Minibinder design against a Streptosporangiales FHA domain protein

The target is a forkhead-associated (FHA) domain protein from Streptosporangiales. The site is a patch of nonpolar side chains on its strands, bordered by loops and several arginines. The binder is a helical miniprotein of 93 residues. All structures and binding effects described here are computed, not measured.

Target sequence: MNEVGRGGARWRAIVGADPAYYQYMVDQGMLDPERIVFPVGLRRRGVPLEGERVRVGRGNRARGLVPEIDLGGTGGDPAVSQIHAVLLARPGGTWVLIDPGSTNGTTINGTADPIGRDVAVPLNDGDRIYLGAWTVIILQKGWSR

Starting binder sequence: MDEKEMEEFQKFLDKIDELVKKENDLEELKELMRELKKEVKKLKDDLGDYSWSVDQFDDNYDDAFDVKEDLKAAIGLLKVFLNERIEEFKKKQ

Predicted starting complex, target first:
């Protein structure tokens, strides 16, 4: 029985910096490119979605808060909250996105309006999550390594 | 969780959320954080996947802004839980 589309294949998040999103934020007057510089050369990285929750944020090193998708530290996105977003596992092997109260909001798939604080948004293969000044997270369902 | 319990929890979350907005003192914010943690502990079996929303809370904060950010995140997660349970209850009526 295949309960999760591709026979129980894993989900993962591809984390990177999106120059088009960054330029959009500059064009909308939402950030100053002289103060927040696009991280040229930052490589994409894959993070498996495992367990019951995956926290996304810059964390807090002094308190030992290190999110599973860590957007802080060297090369981090300065416009990201400590816990900016959370991915929660659901029965049946799917995931949902929650922005529980980030300072700058979270958008998905190029929509202009941030997702609401009081909703859980179902995630699909290929969904693109935008947060911070330049961060994109791309969901992959069934990607094996 | 019955309708009365959901209403009480809704009132509690709304109250804490409003208090967090107004408070700027580090020690008062830590007290709100302890109150939320205590309530979540009481409701652990009802909260399921949302009970870990307060796991990062400790007494070692030294910046009121950091406490506010963590409180907002926990409250937001718990509000998602509550909205889901309210909708489930309405469907069973």
């Amino acid at each position: 029985m295949n309960e999760v589309g591709r026979g129980g294949a894993r989900w993962r998040a591809i984390v990177g910096a999106d120059p088009a999103y960054y330029q959009y934020m500059v064009d909308q007057g939402m950030l100053d490119p002289e103060r927040i510089v696009f991280p040229v050369g930052l490589r994409r990285r894959g993070v498996p979605l495992e367990g019951e929750r995956v926290r996304v944020g810059r964390g807090n090193r002094a308190r030992g808060l290190v999110p599973e998708i860590d957007l802080g530290g060297t090369g981090g996105d300065p416009a990201v909250s400590q816990i900016h977003a959370v991915l929660l596992a659901r029965p049946g092997g799917t995931w949902v996105l929650i922005d529980p109260g980030s300072t700058n909001g979270t958008t998905i798939n190029g929509t202009a309006d941030p997702i609401g604080r009081d909703v859980a948004v179902p995630l699909n293969d290929g969904d693109r999550i935008y947060l911070g000044a330049w961060t994109v997270i791309i969901l992959q369902k069934g990607w094996s390594r | 969780m019955d309708e009365k319990e959901m209403e009480e929890f809704q009132k509690f979350l709304d109250k804490i959320d409003e208090l967090v907005k107004k408070e700027n003192d580090l020690e008062e914010l830590k007290e709100l954080m302890r109150e939320l943690k205590k309530e979540v502990k009481k409701l652990k079996d009802d909260l399921g996947d949302y009970s870990w929303s307060v796991d990062q809370f400790d007494d070692n904060y030294d910046d009121a802004f950091d406490v506010k950010e963590d409180l907002k995140a926990a409250i937001g997660l718990l509000k998602v839980f509550l909205n889901e349970r309210i909708e489930e209850f309405k469907k069973k009526q």

At the start, the binder's third helix, fourth helix and the loop between them form most of the interface. Each mutant is built on and compared with the parent, the best design up to that point.

The first edit is Ile16Phe, at a first-helix residue with no lasting target contact. The predicted call is no real difference. The phenylalanine also stays clear of the target, which probably explains the neutral result. The starting design remains the parent.

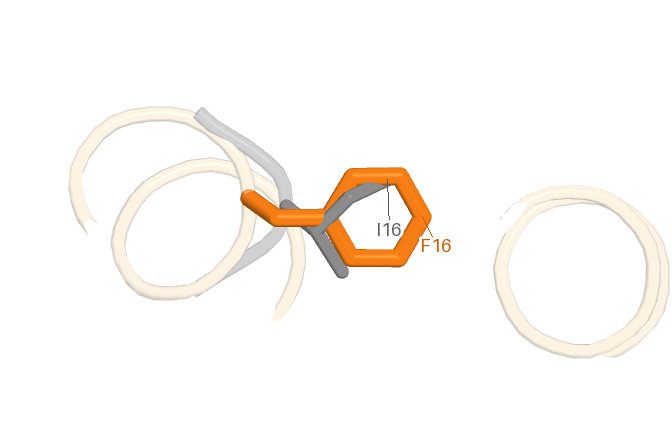
Ile16Phe, with the old side chain gray and the new one orange; target residues, blue in the close-ups, are too distant to appear here. In every panel, a dashed line is a polar contact in that particular model; the description keeps to bonds found in a majority of the models.

Tyr61Gly changes a loop residue that hydrogen-bonds to target Arg63 and lies against it. The predicted affinity trails the parent's by a wide margin. Glycine only grazes Arg63, and binder Gln56 and Asp58 lose their bonds to that arginine too, despite new contacts elsewhere. Swapping a ring for a flexible glycine likely loosens the whole loop.

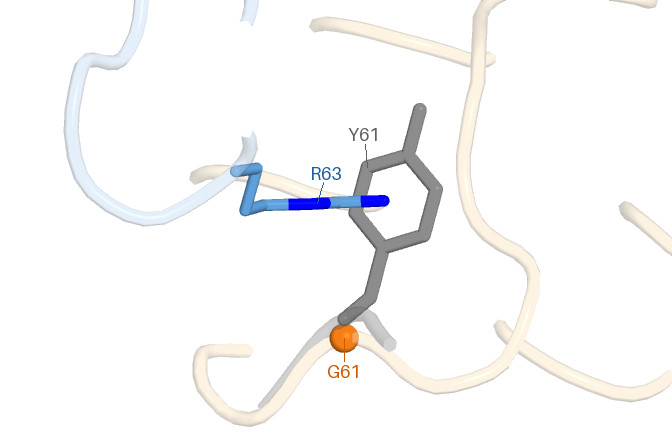
Tyr61Gly beside target Arg63.

Next is Asp58Gly + Phe65Tyr + Asp70Ser + Leu77Ile. Both aspartates form salt bridges with target Arg63, and Asp70 also hydrogen-bonds to target Gln82. On the fourth helix, Phe65 brushes target Arg58, and Leu77 rests on target Val86, Ile98 and Pro100. Predicted binding goes down sharply, and no reliable placement on the target emerges. Losing acidic partners while reshaping a nonpolar contact may be too much, but no single edit can be blamed.

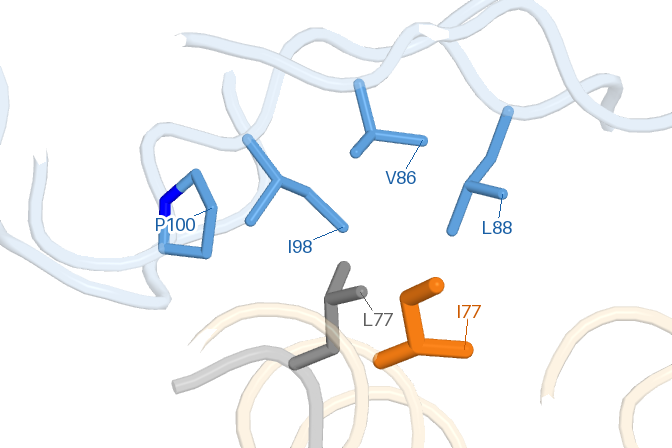
Leu77Ile among target Val86, Leu88, Ile98 and Pro100.

Trp52Tyr + Asp70Ser + Ile75Phe + Leu77Lys revisits Asp70 and Leu77, with the contacts just described. Trp52, on the third helix, covers target Arg53, Val86 and Leu88, while Ile75 skims target Arg117. For this mutant, the modelled strength of binding shrinks greatly, and its position becomes uncertain. A lysine charge on a nonpolar patch is a plausible cause, though the other edits may contribute.

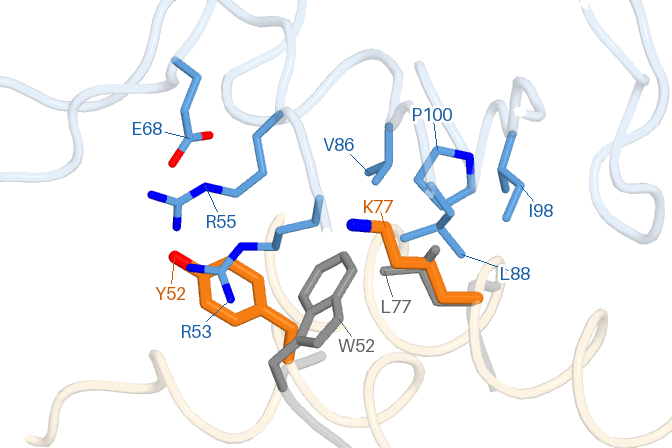
Leu77Lys and Trp52Tyr, laid onto the parent's pose, near target Arg53, Arg55, Val86, Leu88, Ile98 and Pro100.

Glu84Asp shortens a fourth-helix residue that forms a salt bridge with target Arg90. The edit seems to hurt predicted binding. The bridge survives, but binder Glu69 loses its own to target Arg58, and binder Asp66 rearranges against target Gln82. The shorter acid may pull the helix slightly out of place to reach its partner.

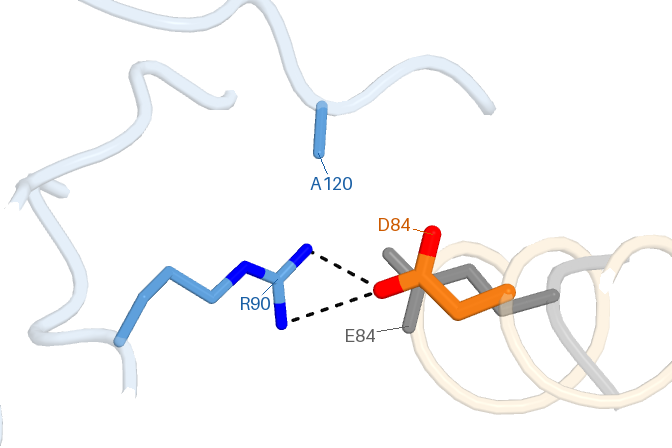
Glu84Asp with target Arg90 and Ala120.

In Tyr61Phe + Phe65Tyr + Ile75Tyr + Asn83Ile, the old Tyr61 bonds to and lies against target Arg63, and Asn83 hydrogen-bonds to the backbone of target Asp118. Phe65 and Ile75 only brush target Arg58 and Arg117, respectively. When these edits are introduced, the predicted complex is much weaker, and the binder shifts. Phe61 still leans on Arg63, Tyr65 still brushes Arg58, Tyr75 has no stable contact, and Ile83 meets target Ile98 and Asp118. The new packing apparently fails to repay the lost hydrogen bonds, though the edits cannot be separated.

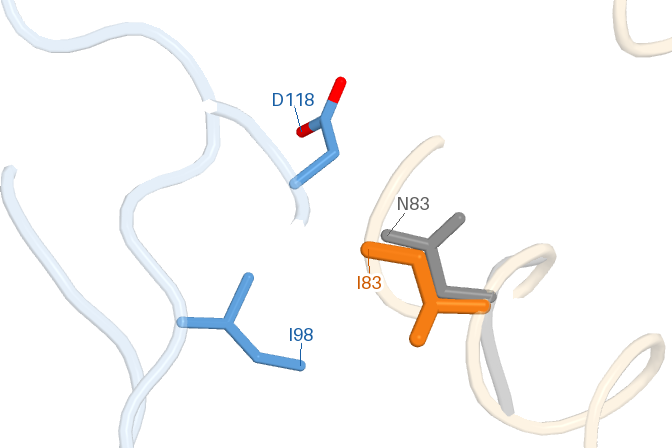
Asn83Ile near target Ile98 and Asp118, with the old binder laid onto the new pose.

Val80Thr alters a fourth-helix residue that sits on target Ile98, Asp118 and Val119. The computed call is far worse, with no dependable binding arrangement. Threonine has nearly the shape of valine, so the likely trouble is a hydroxyl replacing a methyl against a largely nonpolar surface.

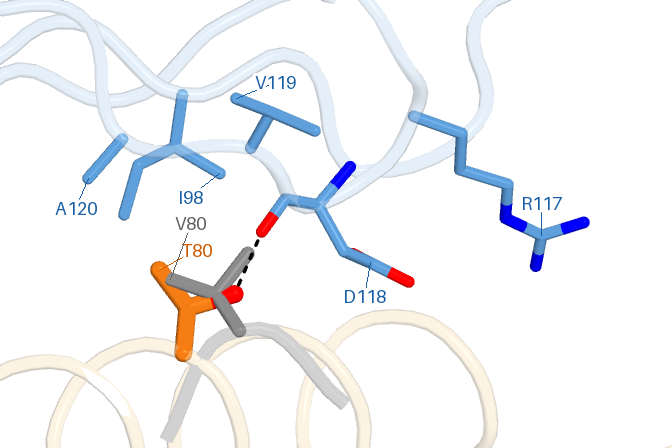
Val80Thr with target Ile98, Arg117, Asp118, Val119 and Ala120.

Ala73Gln enlarges a fourth-helix residue tucked against target Ile83 and Pro100. The expected affinity falls far short of the parent's, and the binder finds no convincing seat. A methyl group lets the helix approach closely, and there is probably no room for a long polar side chain.

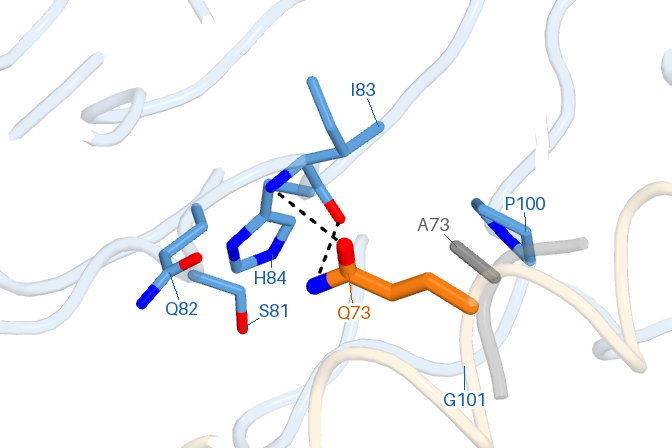
Ala73Gln with target Ser81, Gln82, Ile83, His84, Pro100 and Gly101.

Leu77Val trims the side chain that rests on target Val86, Ile98 and Pro100. Predicted binding goes down. Valine keeps only a glancing contact with Pro100, and the salt bridge from binder Glu69 to target Arg58 disappears. Leucine's reach appears necessary to fill this spot, and valine is also less at home in a helix.

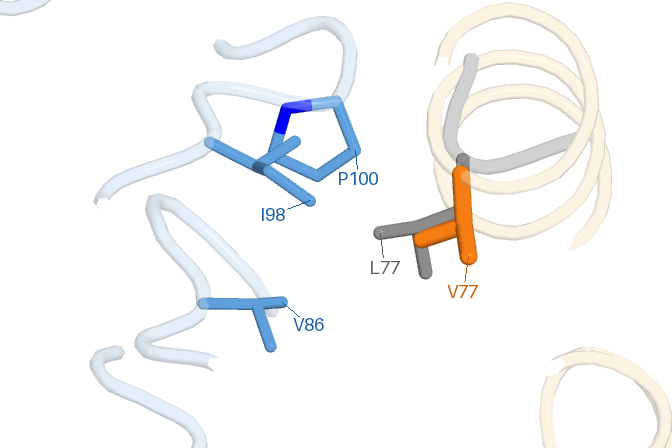
Leu77Val facing target Val86, Ile98 and Pro100.

Trp52Asp + Asn60Glu + Gly76Trp + Val80Tyr replaces Trp52, which covers target Arg53, Val86 and Leu88, and Val80, which sits on target Ile98, Asp118 and Val119. Binder Asn60 grazes target Arg63, and Gly76 grazes target Pro100 and Arg117. The computed strength of binding shrinks, and the binder docks differently. Asp52 and Glu60 make no lasting contacts. Trp76 lies on target Ala20, Tyr24 and Gly110, while Tyr80 meets target Tyr24 and hydrogen-bonds to target Asp27 and Gln28. Bulk at position 76 and the loss of Trp52 may both disfavor the original site.

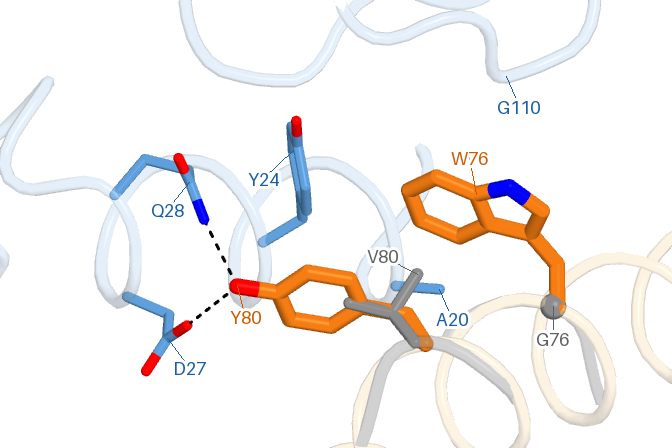
Val80Tyr and Gly76Trp near target Ala20, Tyr24, Asp27, Gln28 and Gly110, with the old binder laid onto the new pose.

Lys72Arg changes a fourth-helix residue whose link to target Arg117 is a backbone hydrogen bond. The edit seems to help predicted binding. Arginine keeps that bond, settles against target Gly101 and hydrogen-bonds to its backbone. The guanidinium group is well suited to backbone carbonyls, which likely outweighs the nearby positive charge of Arg117. This mutant becomes the parent.

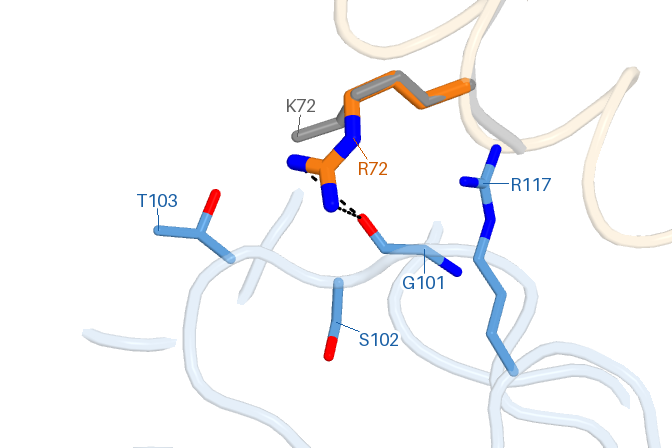
Lys72Arg with target Gly101, Ser102, Thr103 and Arg117.

Arg72Leu replaces that arginine, which is bonded to target Gly101 and Arg117. With leucine introduced, the modelled complex is much weaker. The new residue merely brushes target Pro100. It removes a like-charge pairing, but this target loop appears to favor a long hydrogen-bond donor. Arg72 stays.

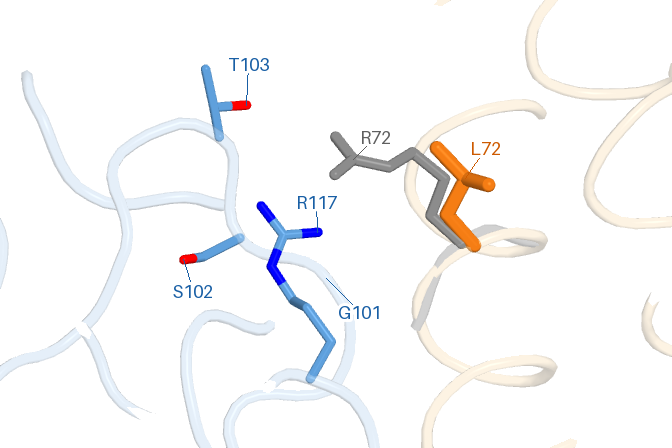
Arg72Leu with target Gly101, Ser102, Thr103 and Arg117.

Asp58Ala removes the binder loop's salt bridge to target Arg63. The predicted call is better. Alanine hardly meets Arg63, but the neighborhood rearranges: binder Asp49 trades its closeness to target Glu52 for a salt bridge with target Arg53, Gln56 switches from target Arg63 to Arg55, and Phe57 lies on target Leu65. Binder Tyr50 leaves target Leu88. Giving up the bridge may let this region seat more favorably. The mutant becomes the parent.

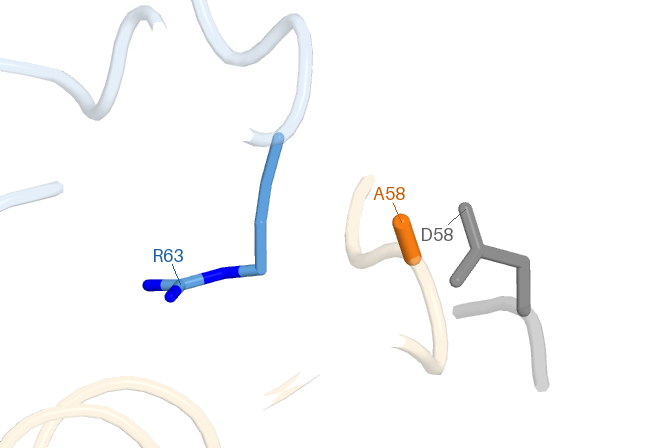
Asp58Ala beside target Arg63.

Met6Leu affects a first-helix residue with no regular target contact. The predicted affinity trails the parent's badly. Leucine stays off the target too, yet the new contacts of binder Asp49, Gln56 and Phe57 vanish and Tyr50 returns to target Leu88. Altered packing within the binder might be responsible, but no direct contact explains it.

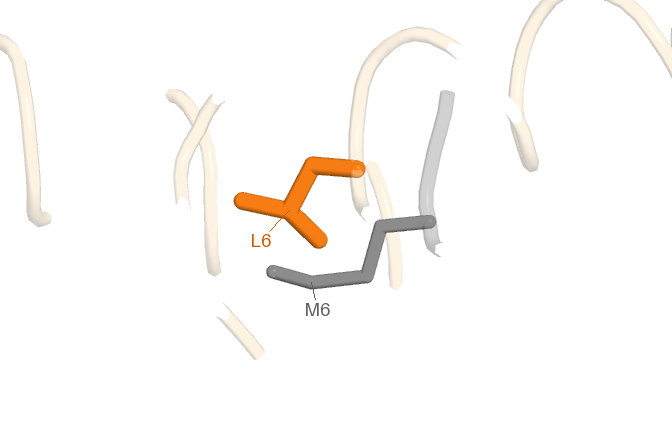
Met6Leu, with no target residue near enough to draw.

Asp25Glu lengthens a binder loop residue that makes no sustained contact with the target. Computed binding goes down steeply, and the binder can no longer be placed with confidence. The contacts offer no explanation.

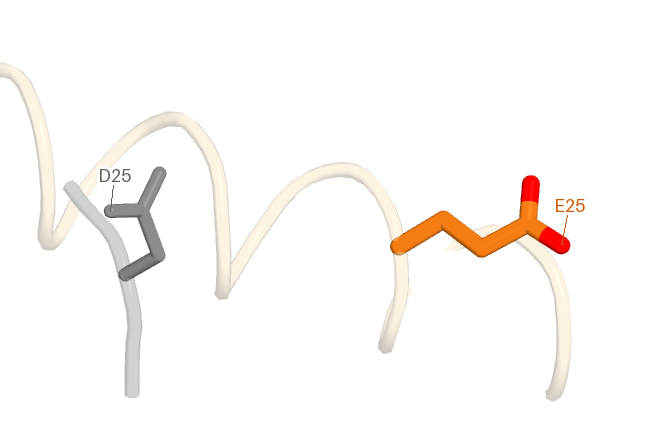
Asp25Glu, laid onto the parent's pose, with no target residue near enough to draw.

Met33Phe changes a second-helix residue that also lacks a stable target contact. For this mutant, the expected strength of binding shrinks markedly. Phenylalanine gains no contact, while binder Asp49 loses target Arg53 and Phe57 loses target Leu65 and Ile83. The effect looks indirect, perhaps a rigid ring disturbing the binder's helices.

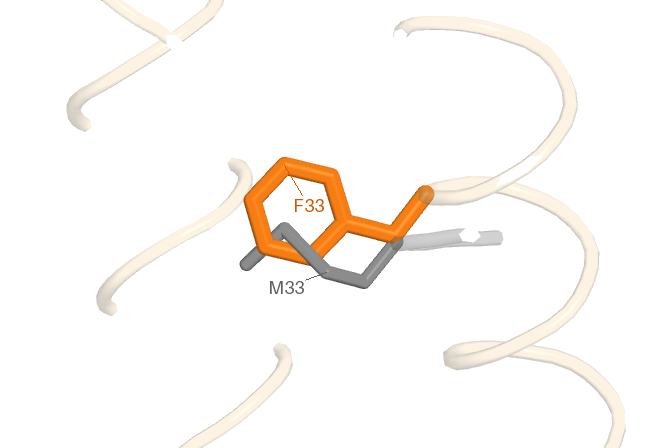
Met33Phe, with no target residue near enough to draw.

In Lys15Glu + Ala58Pro + Ala64Pro + Val80Phe, the old Lys15 (first helix) and Ala64 (fourth helix) have no regular target contacts. Ala58 skims target Arg63, and Val80 sits on target Ile98 and Asp118. The combination seems to help predicted binding. Phe80 spreads across target Leu88, Ile98 and Ala120, and Pro58 rests on Arg63, while Glu15 and Pro64 stay off the target. Binder Asn60 and Asp62 now bond to Arg63 as Tyr61 and Asp70 let go, and Arg72 gains a hydrogen bond to target Thr103. Broader nonpolar coverage and a stiffer loop are plausible reasons, but no edit is isolated. The whole set passes into the parent.

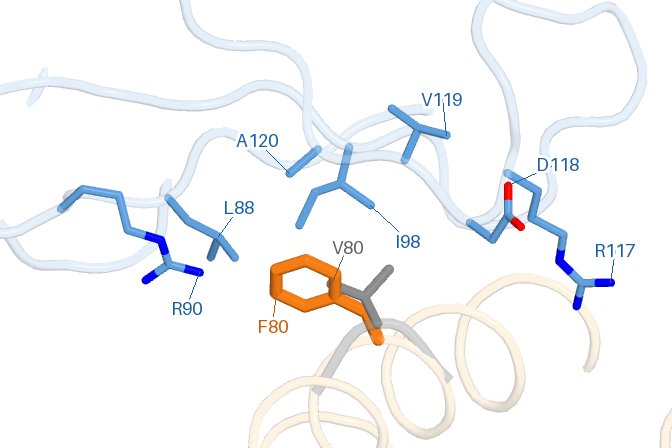
Val80Phe with target Leu88, Arg90, Ile98, Asp118, Val119 and Ala120.

Phe57His + Asp66Asn + Asp70Glu + Ala73Thr changes the loop's Phe57, which lies on target Leu65 and Ile83, and both fourth-helix aspartates that bond to target Gln82. Ala73 is tucked against target Ile83 and Pro100. When these edits are introduced, the predicted complex is far weaker and has no well-defined arrangement. Crowding at position 73 would agree with Ala73Gln, though the other edits may share the cost.

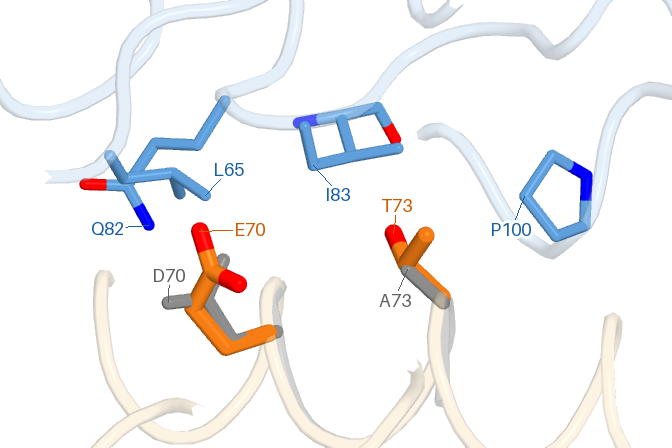
Ala73Thr and Asp70Glu, laid onto the parent's pose, near target Leu65, Gln82, Ile83 and Pro100.

Phe57Leu + Tyr61Met + Asp66Asn + Leu77Val again involves Phe57, on target Leu65 and Ile83, and Asp66, at target Gln82. Tyr61 now only grazes target Arg63, and Leu77 rests on target Val86 and Pro100. The computed call is far worse, with no trustworthy docking. Leu77Val was unfavorable alone, and losing the aromatic rings or the acid may add to that.

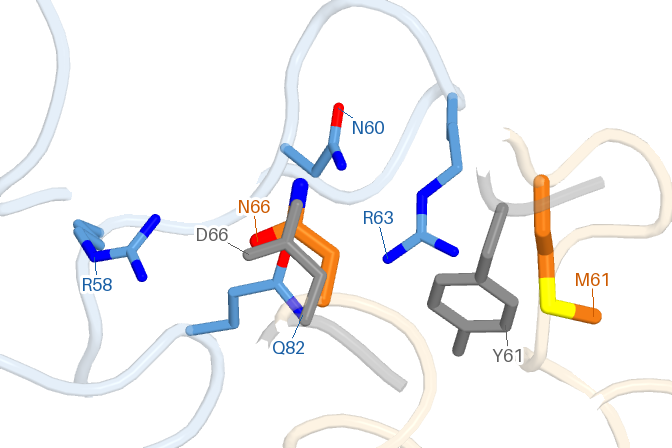
Asp66Asn and Tyr61Met near target Arg58, Asn60, Arg63 and Gln82.

The best design overall carries Lys15Glu + Asp58Pro + Ala64Pro + Lys72Arg + Val80Phe relative to the start. It is predicted to bind far better than the starting design, with a confidently modelled interface.

Final binder sequence: MDEKEMEEFQKFLDEIDELVKKENDLEELKELMRELKKEVKKLKDDLGDYSWSVDQFPDNYDDPFDVKEDLRAAIGLLKFFLNERIEEFKKKQ

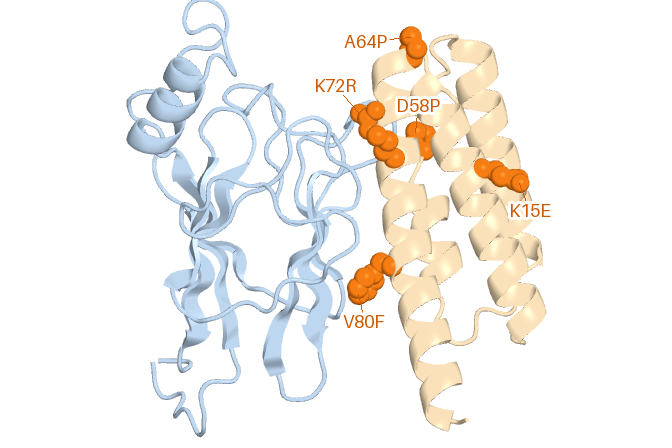
The final complex, with the target pale blue, the binder pale orange and side chains that differ from the start as orange spheres.

The predictions favor a binder whose fourth helix lays well-fitted nonpolar side chains on the target: a small alanine at 73 against target Ile83 and Pro100, a leucine at 77 on target Val86 and Pro100, and a hydrophobic residue at 80 over target Ile98. Phenylalanine serves there in the best design, though it was never tested alone. Binder Trp52 and Phe57 extend the coverage, but were replaced only alongside other edits.

Around this center, the predictions favor arginine at binder position 72 for the backbone of target Gly101, glutamate over aspartate at 84 for target Arg90, tyrosine at 61, and alanine or proline at 58. The best design also pairs binder Asp17, Asp49, Asp62 and Glu69 with target Arg117, Arg53, Arg63 and Arg58, respectively, and holds target Gln82 with Asp66, Glu69 and Asp70. Not every salt bridge is worth keeping, as Asp58 suggests. The changes the predictions disfavor are bulk at 73, shortening at 77, small polar groups at 80, leucine at 72, glycine at 61, and even mild-looking swaps at Met6, Asp25 and Met33, away from the interface.